At the heart of this binding site lies a glutamine on a target helix, which received hydrogen bonds from the backbones of three binder residues close together in one loop. Around it the surface was mixed: acidic and basic side chains on one side, tryptophans and the edge of a β-sheet on the other. The target was alanine acetyltransferase from Bacillaceae, an enzyme that transfers acetyl groups, and the binder was a 63-residue miniprotein. Every structure and every effect described here was computed, and none has been checked at the bench.

Target sequence: MFTHRIDSATYMKLLEPQDSDKLYQLIDSSREHLRQWLPWVDQNTTVEHSRQFIQHTLDQFASNNGFTAGIWYQGALAGVIGFHKIDWSNRSTSLGYWLGEEYTGLGLMQKAVSKSLDYAFLELRLNRVEIRSAIGNVRSRRIPEKLNFTHEGTIRQAEKLVYGYVNHNVYGMLLEEWEAKENSKTNDDETNG
Starting binder sequence: EVPAFYDDPKLRELFRRFSLADSEEELEEIREEAREYLKSQGYSEEEFEEFMKLAYMFMNPIR

The glutamine was the target's Gln52, and the binder residues bonded to it were Pro3, Phe5 and Tyr6. Elsewhere, the binder's helix 3 lay over the target's Trp40, Gln43 and His49, its Ile62 met the strands, and its Arg12, Asp22 and Arg63 formed salt bridges with the target's Asp59, Lys85 and Glu159. Each variant below was compared with the baseline, the best-predicted design up to that point, and its replacements were kept only if they bettered it.

The first variant combined p.Phe5Tyr and p.Ile62His, in two binder loops. Together they were predicted to impair binding severely, and the baseline stood. Binder Ile62 had packed on the target's Val80, Gly96, Tyr97 and Trp98, with a backbone hydrogen bond to His84. His62 kept only packing, on His84 and Gly96. Tyr5 retained the backbone bond to Gln52 and gained hydrogen bonds to Asp59 and the backbone of His56. The polar histidine probably suited the largely hydrophobic strand surface less well, though the pair was not separated.

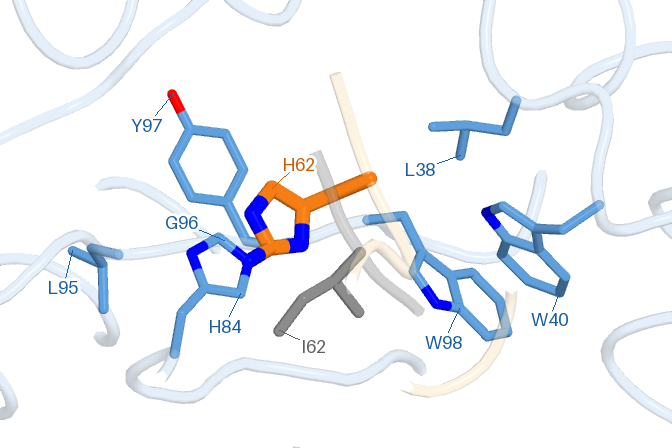
Binder replacement p.Ile62His, with the old side chain in gray, the new one in orange and target residues including His84, Gly96, Tyr97 and Trp98 in blue. Throughout, dashed lines are the polar contacts of just the one model drawn; the discussion ignores those that don't recur across predictions.

The next variant carried p.Phe58Ile alone, on the binder's helix 3. It was predicted to improve binding, and Ile58 joined the baseline. Phe58 had packed on the target's Gln52, Phe53 and His56, whereas Ile58 touched only His56. The neighboring binder residue Met57 picked up packing on Phe53. A gain alongside fewer direct contacts is not something the contact pattern explains.

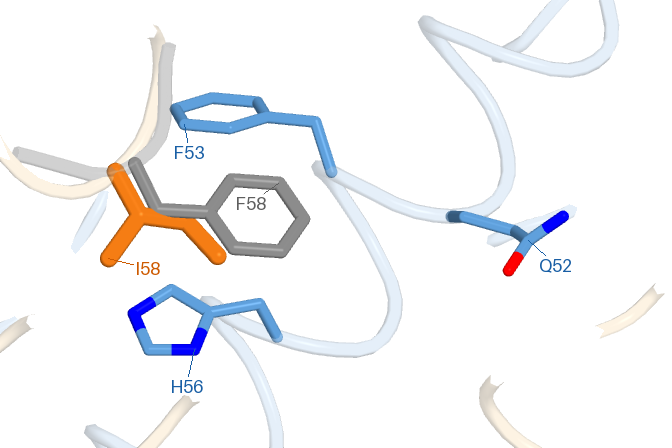
Binder replacement p.Phe58Ile beside the target's Gln52, Phe53 and His56.

A single replacement followed in the binder's first loop, p.Ala4Leu. The result was a large predicted loss, and Ala4 was retained. The alanine had only grazed the target's Glu48, Arg51 and Gln52. With leucine, the model could not settle on a reliable placement, so no new contacts can be described. The added bulk may have been hard to accommodate beside these polar and charged residues.

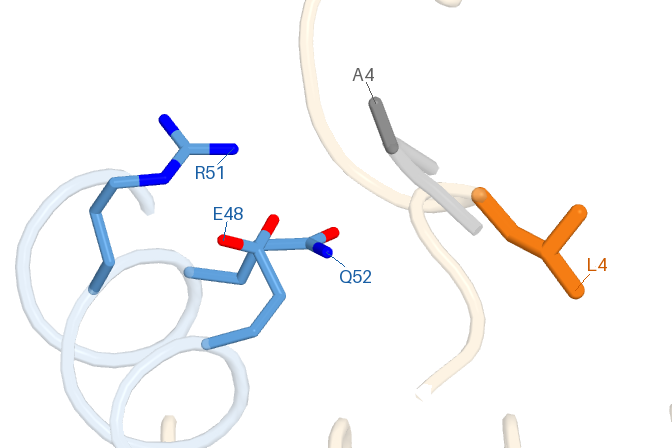
Binder replacement p.Ala4Leu, laid onto the earlier design's pose near the target's Glu48, Arg51 and Gln52.

Two loop positions changed in the next variant, p.Pro3Lys and p.Pro61Phe. The combination brought a predicted gain, and both replacements entered the baseline. Lys3 kept the backbone hydrogen bond to the target's Gln52. At 61, proline had packed on His84 alone; phenylalanine packed on Leu23, Ile27, Trp40, Phe53, Val80 and Trp98, with a backbone hydrogen bond to Trp98. Binder Glu50 lost its hydrogen bond to His49. Phenylalanine's large hydrophobic surface plausibly suited this greasy pocket, but the variant could not show how much Lys3 contributed.

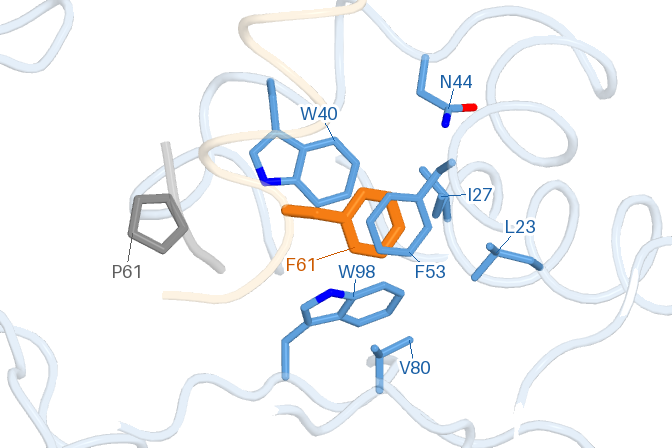
Binder replacement p.Pro61Phe among the target's Leu23, Ile27, Trp40, Phe53, Val80 and Trp98.

Next came p.Phe5Leu with p.Ile62Leu, revisiting two positions in the binder's loops. This variant was predicted to impair binding, so the baseline was unchanged. Leu5 preserved the backbone bond to the target's Gln52. Leu62 kept its backbone bond to His84 and its packing on Val80, Gly82 and Gly96, but exchanged packing on His84 for packing on Ile81. Binder Phe61 also lost contact with Ile27. These small shifts do not clearly account for the loss, nor do they show which leucine mattered more.

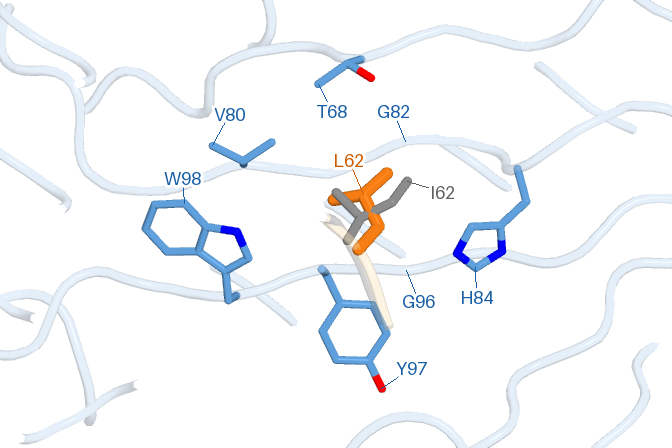
Binder replacement p.Ile62Leu near the target's Val80, Gly82, His84 and Gly96.

The following variant paired p.Ser19Lys, on helix 1 of the binder, with p.Arg63Phe at its C-terminus. A predicted loss resulted, and neither replacement was kept. Ser19 had barely met the target's His56; Lys19 packed against it. Arg63 had packed on Leu38 and formed a salt bridge with Glu159. Phe63 instead packed on Trp37, Leu38, Tyr97 and Ser140 and made a backbone bond to His84, while binder Ile62 lost its own bond there. Giving up the charge pair with Glu159 may have cost more than the aromatic packing returned, although Lys19 could also have contributed.

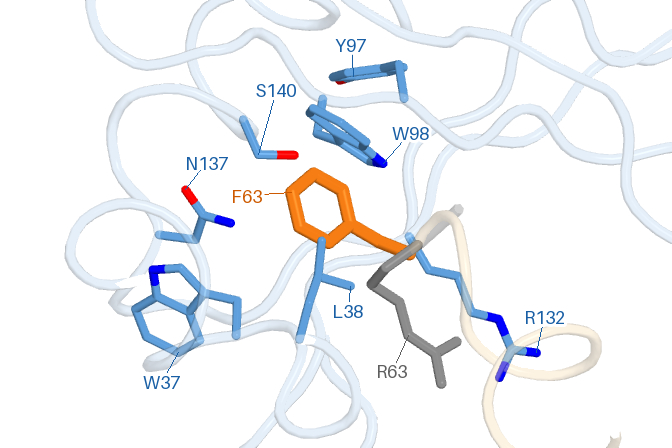
Binder replacement p.Arg63Phe near the target's Trp37, Leu38, Tyr97 and Ser140.

Helices 1 and 3 of the binder were altered together by p.Arg12His and p.Met57Ile. The predicted effect was essentially neutral, and the baseline kept its arginine and methionine. Arg12's salt bridge to the target's Asp59 gave way to a hydrogen bond and packing from His12. Ile57 held onto Asn44 and His49 and gained Gln43, but lost Trp40, which binder Asn60 now packed against. The similar roles of old and new side chains may explain the balance, though opposing effects could also have canceled.

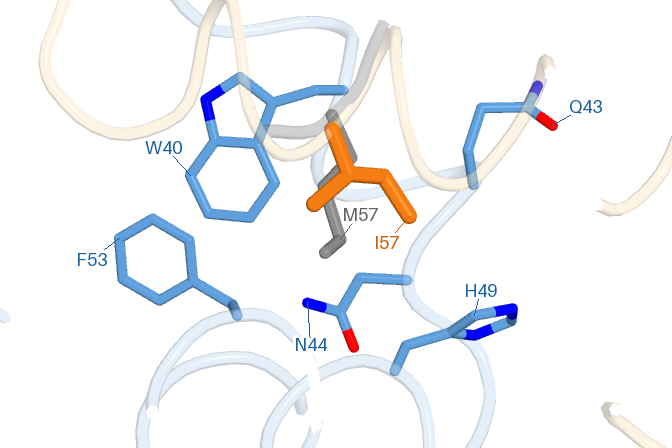
Binder replacement p.Met57Ile near the target's Trp40, Gln43, Asn44 and His49.

The variant after that joined p.Asp8Glu, in a binder loop, to p.Ser19Asp on helix 1. It was predicted to improve binding, and both replacements were carried forward. Position 8 had no steady target contact before or after. Asp19 formed a hydrogen bond to the target's His56 and packed on it, where serine had made only slight contact. Binder Tyr6 also gained a hydrogen bond and packing at Asp59. An acidic partner for His56 is a plausible source of the gain, but Glu8 was not tested separately.

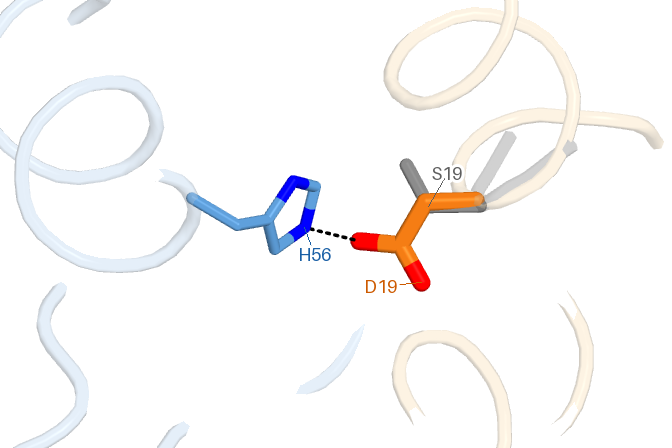
Binder replacement p.Ser19Asp beside the target's His56.

On the binder's helices 2 and 3, p.Leu38Met was then combined with p.Tyr56Asn. The pair gave a predicted loss, leaving the baseline as it was. Binder residue 38 had no steady target contact in either form. Tyr56 had packed on the target's Trp40; Asn56 formed a hydrogen bond to Gln43 instead. Losing an aromatic partner for the tryptophan is the likelier reason, though Met38 was never isolated.

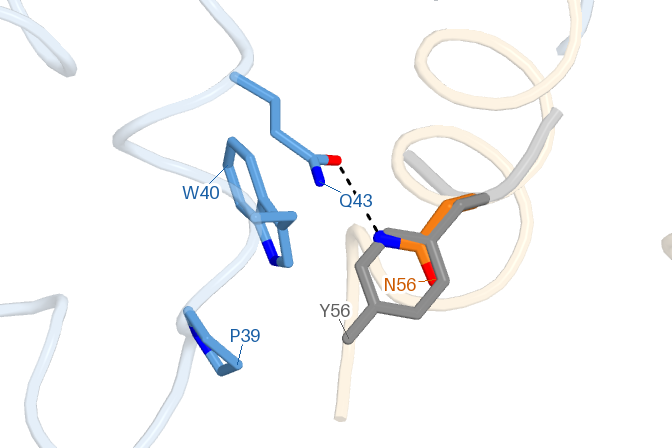
Binder replacement p.Tyr56Asn near the target's Pro39, Trp40 and Gln43.

Then p.Lys3Glu was tried with p.Leu20Phe, the latter on the binder's helix 1. Binding was predicted to be impaired, and both were dropped. Glu3 kept the backbone bond to the target's Gln52. Phe20 packed on Asn65 and Lys85 but lost the backbone bond that Leu20 had made to Lys85, and binder Asp19 no longer packed on His56. The missing backbone bond may have contributed, but the reversed charge at position 3 leaves the cause open.

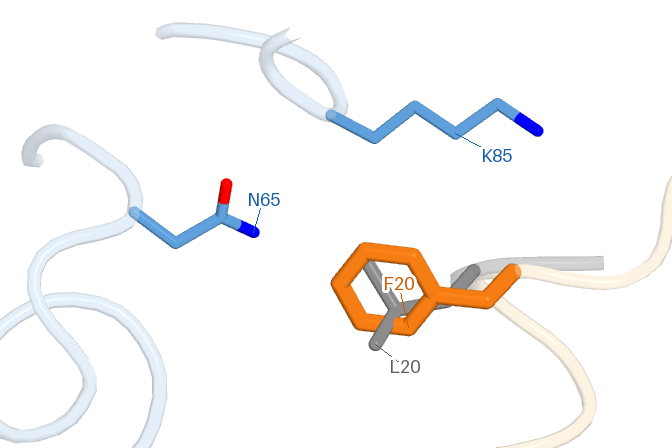
Binder replacement p.Leu20Phe near the target's Asn65 and Lys85.

A lone charge reversal on the binder's helix 2, p.Glu32Lys, came next. No meaningful change was predicted, and the baseline kept Glu32. Neither side chain had a steady target contact, and the only shift was new packing of binder Ile62 on the target's Val80. Distance from the interface fits the neutral result.

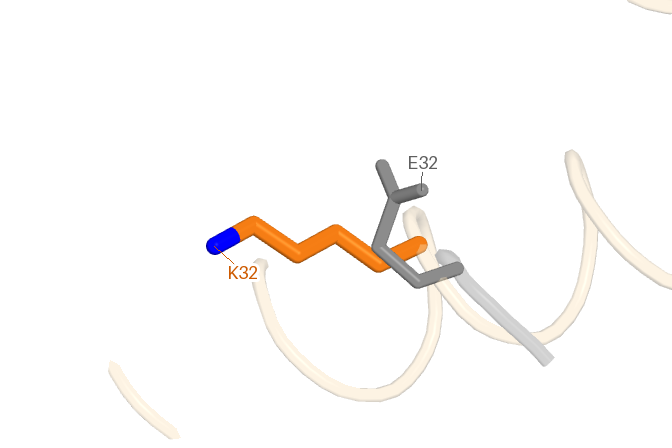
Binder replacement p.Glu32Lys, with no target residue close enough to be drawn.

The next variant brought together p.Asp7Tyr and p.Phe61Leu, both in binder loops. It suffered a large predicted loss, and the baseline was preserved. Asp7 had formed a salt bridge with the target's Arg51 despite lying near the like-charged Glu48. Tyr7 formed a hydrogen bond to Glu48 and packed on Gln52 and Gln55. Leu61 kept Trp40, Phe53 and Trp98, including the backbone bond to Trp98, but lost Leu23, Ile27 and Val80. Leucine's smaller surface probably filled the pocket less completely, while the loss of Asp7's charge may have added to the damage.

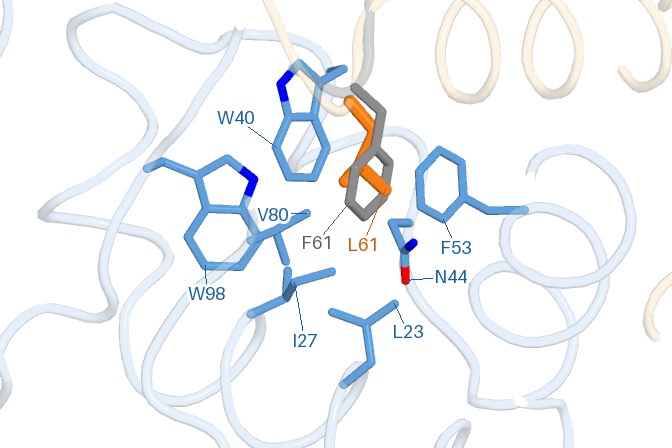
Binder replacement p.Phe61Leu among the target's Leu23, Ile27, Trp40, Phe53, Val80 and Trp98.

At the neighboring loop position, p.Tyr6Asp was tested alone. Predicted binding was about the same, so Tyr6 remained. The tyrosine had formed hydrogen bonds to the target's His56 and Asp59 and packed on both. Asp6 lost those contacts but kept the backbone bond to Gln52 and took over the salt bridge with Arg51 from binder Asp7. That charge pairing may have helped offset the lost tyrosine contacts.

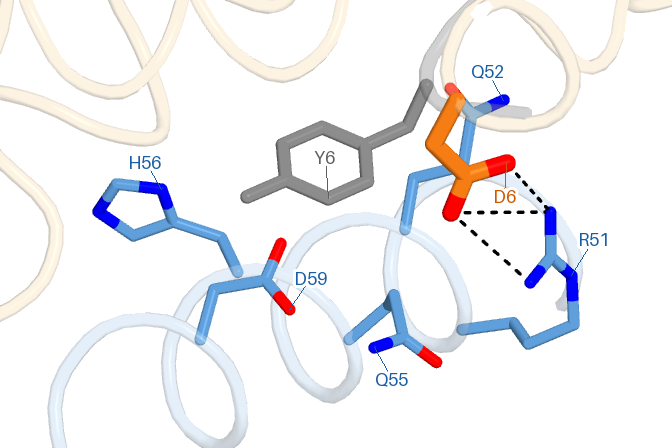
Binder replacement p.Tyr6Asp near the target's Arg51, Gln52, Gln55, His56 and Asp59.

Another paired variant contained p.Val2Gln, near the binder's N-terminus, and p.Leu20Val on helix 1. It was predicted to impair binding, and neither entered the baseline. Gln2 still packed on the target's Thr46 and Glu48 but lost His49. Val20 preserved both the packing and the backbone bond at Lys85. Reduced hydrophobic contact at either position could have contributed, and the variant does not distinguish them.

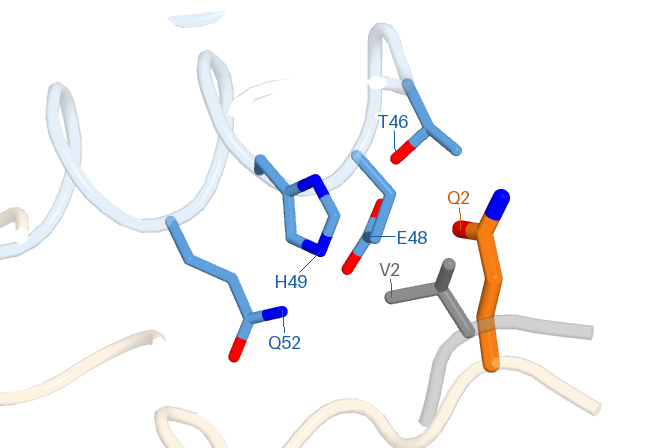
Binder replacement p.Val2Gln near the target's Thr46, Glu48, His49 and Gln52.

Position 58 on the binder's helix 3 was revisited with p.Ile58Val alone. This produced a predicted loss, and isoleucine stayed. Both side chains packed on the target's His56, but binder Tyr6 lost its hydrogen bond and packing at Asp59. With phenylalanine also predicted to be poorer than isoleucine here, an intermediate size may suit the position best.

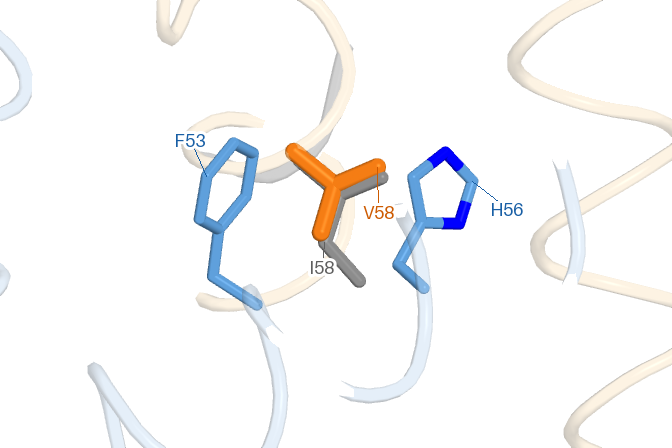
Binder replacement p.Ile58Val near the target's Phe53 and His56.

The binder's Tyr6 was then replaced again, by p.Tyr6Asn. Binding was predicted to be impaired, and Tyr6 was kept. Asn6 retained the backbone bond to the target's Gln52, and its side chain added another to the backbone of that same residue. It lost all contact with His56 and Asp59. Asparagine offered neither tyrosine's aromatic surface nor aspartate's charge, which may be why it fell short of both.

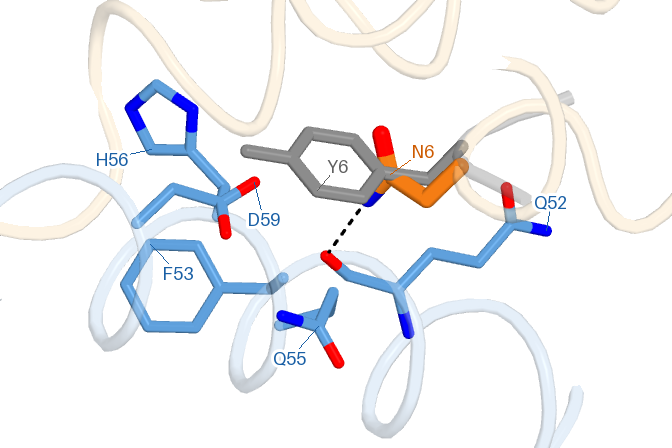
Binder replacement p.Tyr6Asn near the target's Gln52, Gln55, His56 and Asp59.

One further variant united p.Ala4Trp with p.Asp22Ala, both in binder loops. Together they caused a large predicted loss, and the baseline was left intact. Trp4 packed on the target's Arg51, Gln52 and Gln55, while Ala22 gave up the salt bridge with Lys85. Binder Tyr6 lost its backbone bond to Gln52 and its contacts with Asp59. The bulky tryptophan may have disturbed the loop, but the lost charge pair could also have contributed.

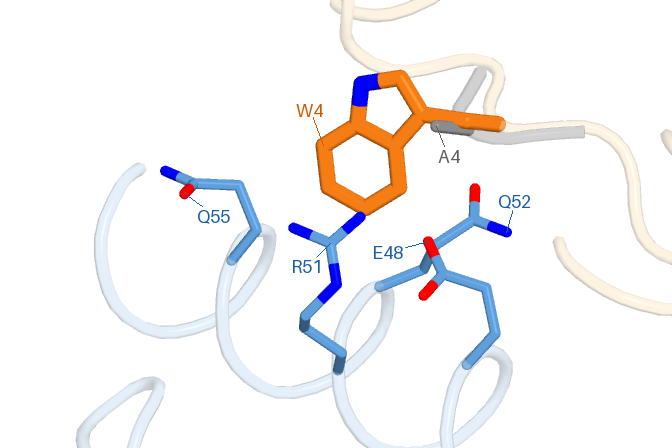
Binder replacement p.Ala4Trp near the target's Glu48, Arg51, Gln52 and Gln55.

The last baseline was therefore the best design overall, carrying p.Pro3Lys, p.Asp8Glu, p.Ser19Asp, p.Phe58Ile and p.Pro61Phe. Its predicted binding was far better than that of the starting design.

Final binder sequence: EVKAFYDEPKLRELFRRFDLADSEEELEEIREEAREYLKSQGYSEEEFEEFMKLAYMIMNFIR

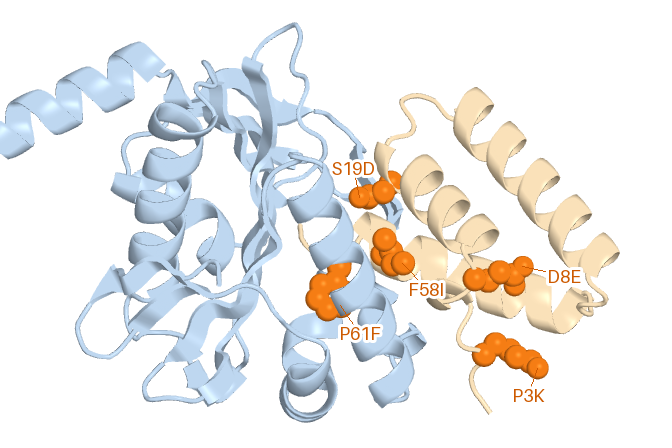
The whole final complex, with the target in pale blue, the binder in pale orange and the side chains that differ from the start shown as orange spheres.

For this target, the predictions favored a binder that matched each part of a varied surface. The pocket formed by the target's Leu23, Ile27, Trp40, Phe53, Val80 and Trp98 appeared to want a large hydrophobic side chain. Phenylalanine at binder position 61 filled it, although both variants at that position included another replacement. Nearby, isoleucine at 62 was favored against the strands; histidine and leucine there both came with losses, again in pairs. Tyr56 was the favored partner for Trp40, with the same reservation.

Evidence from single replacements was clearer. Isoleucine at 58 was predicted to be better than either phenylalanine or valine. At 6, tyrosine and aspartate were about equal, while asparagine was poorer, so the position seemed to want either aromatic contact or a negative charge. Small Ala4 was favored beside Glu48, Arg51 and Gln52: leucine alone was strongly unfavorable, and tryptophan also fared badly, though alongside the loss of Asp22.

The charged residues called for complementary partners. The predictions favored keeping Asp7 opposite the target's Arg51, Asp22 opposite Lys85 and Arg63 opposite Glu159, and placing Asp19 beside His56, but none of these preferences was isolated. At Asp59, histidine seemed able to stand in for Arg12, at least when combined with p.Met57Ile. The backbone bonds to Gln52 were worth preserving, yet they persisted in several weaker variants and so were not sufficient by themselves. What the predictions advised against was bulk at position 4, polar side chains against the hydrophobic strands, and giving up a charge pair merely to gain packing.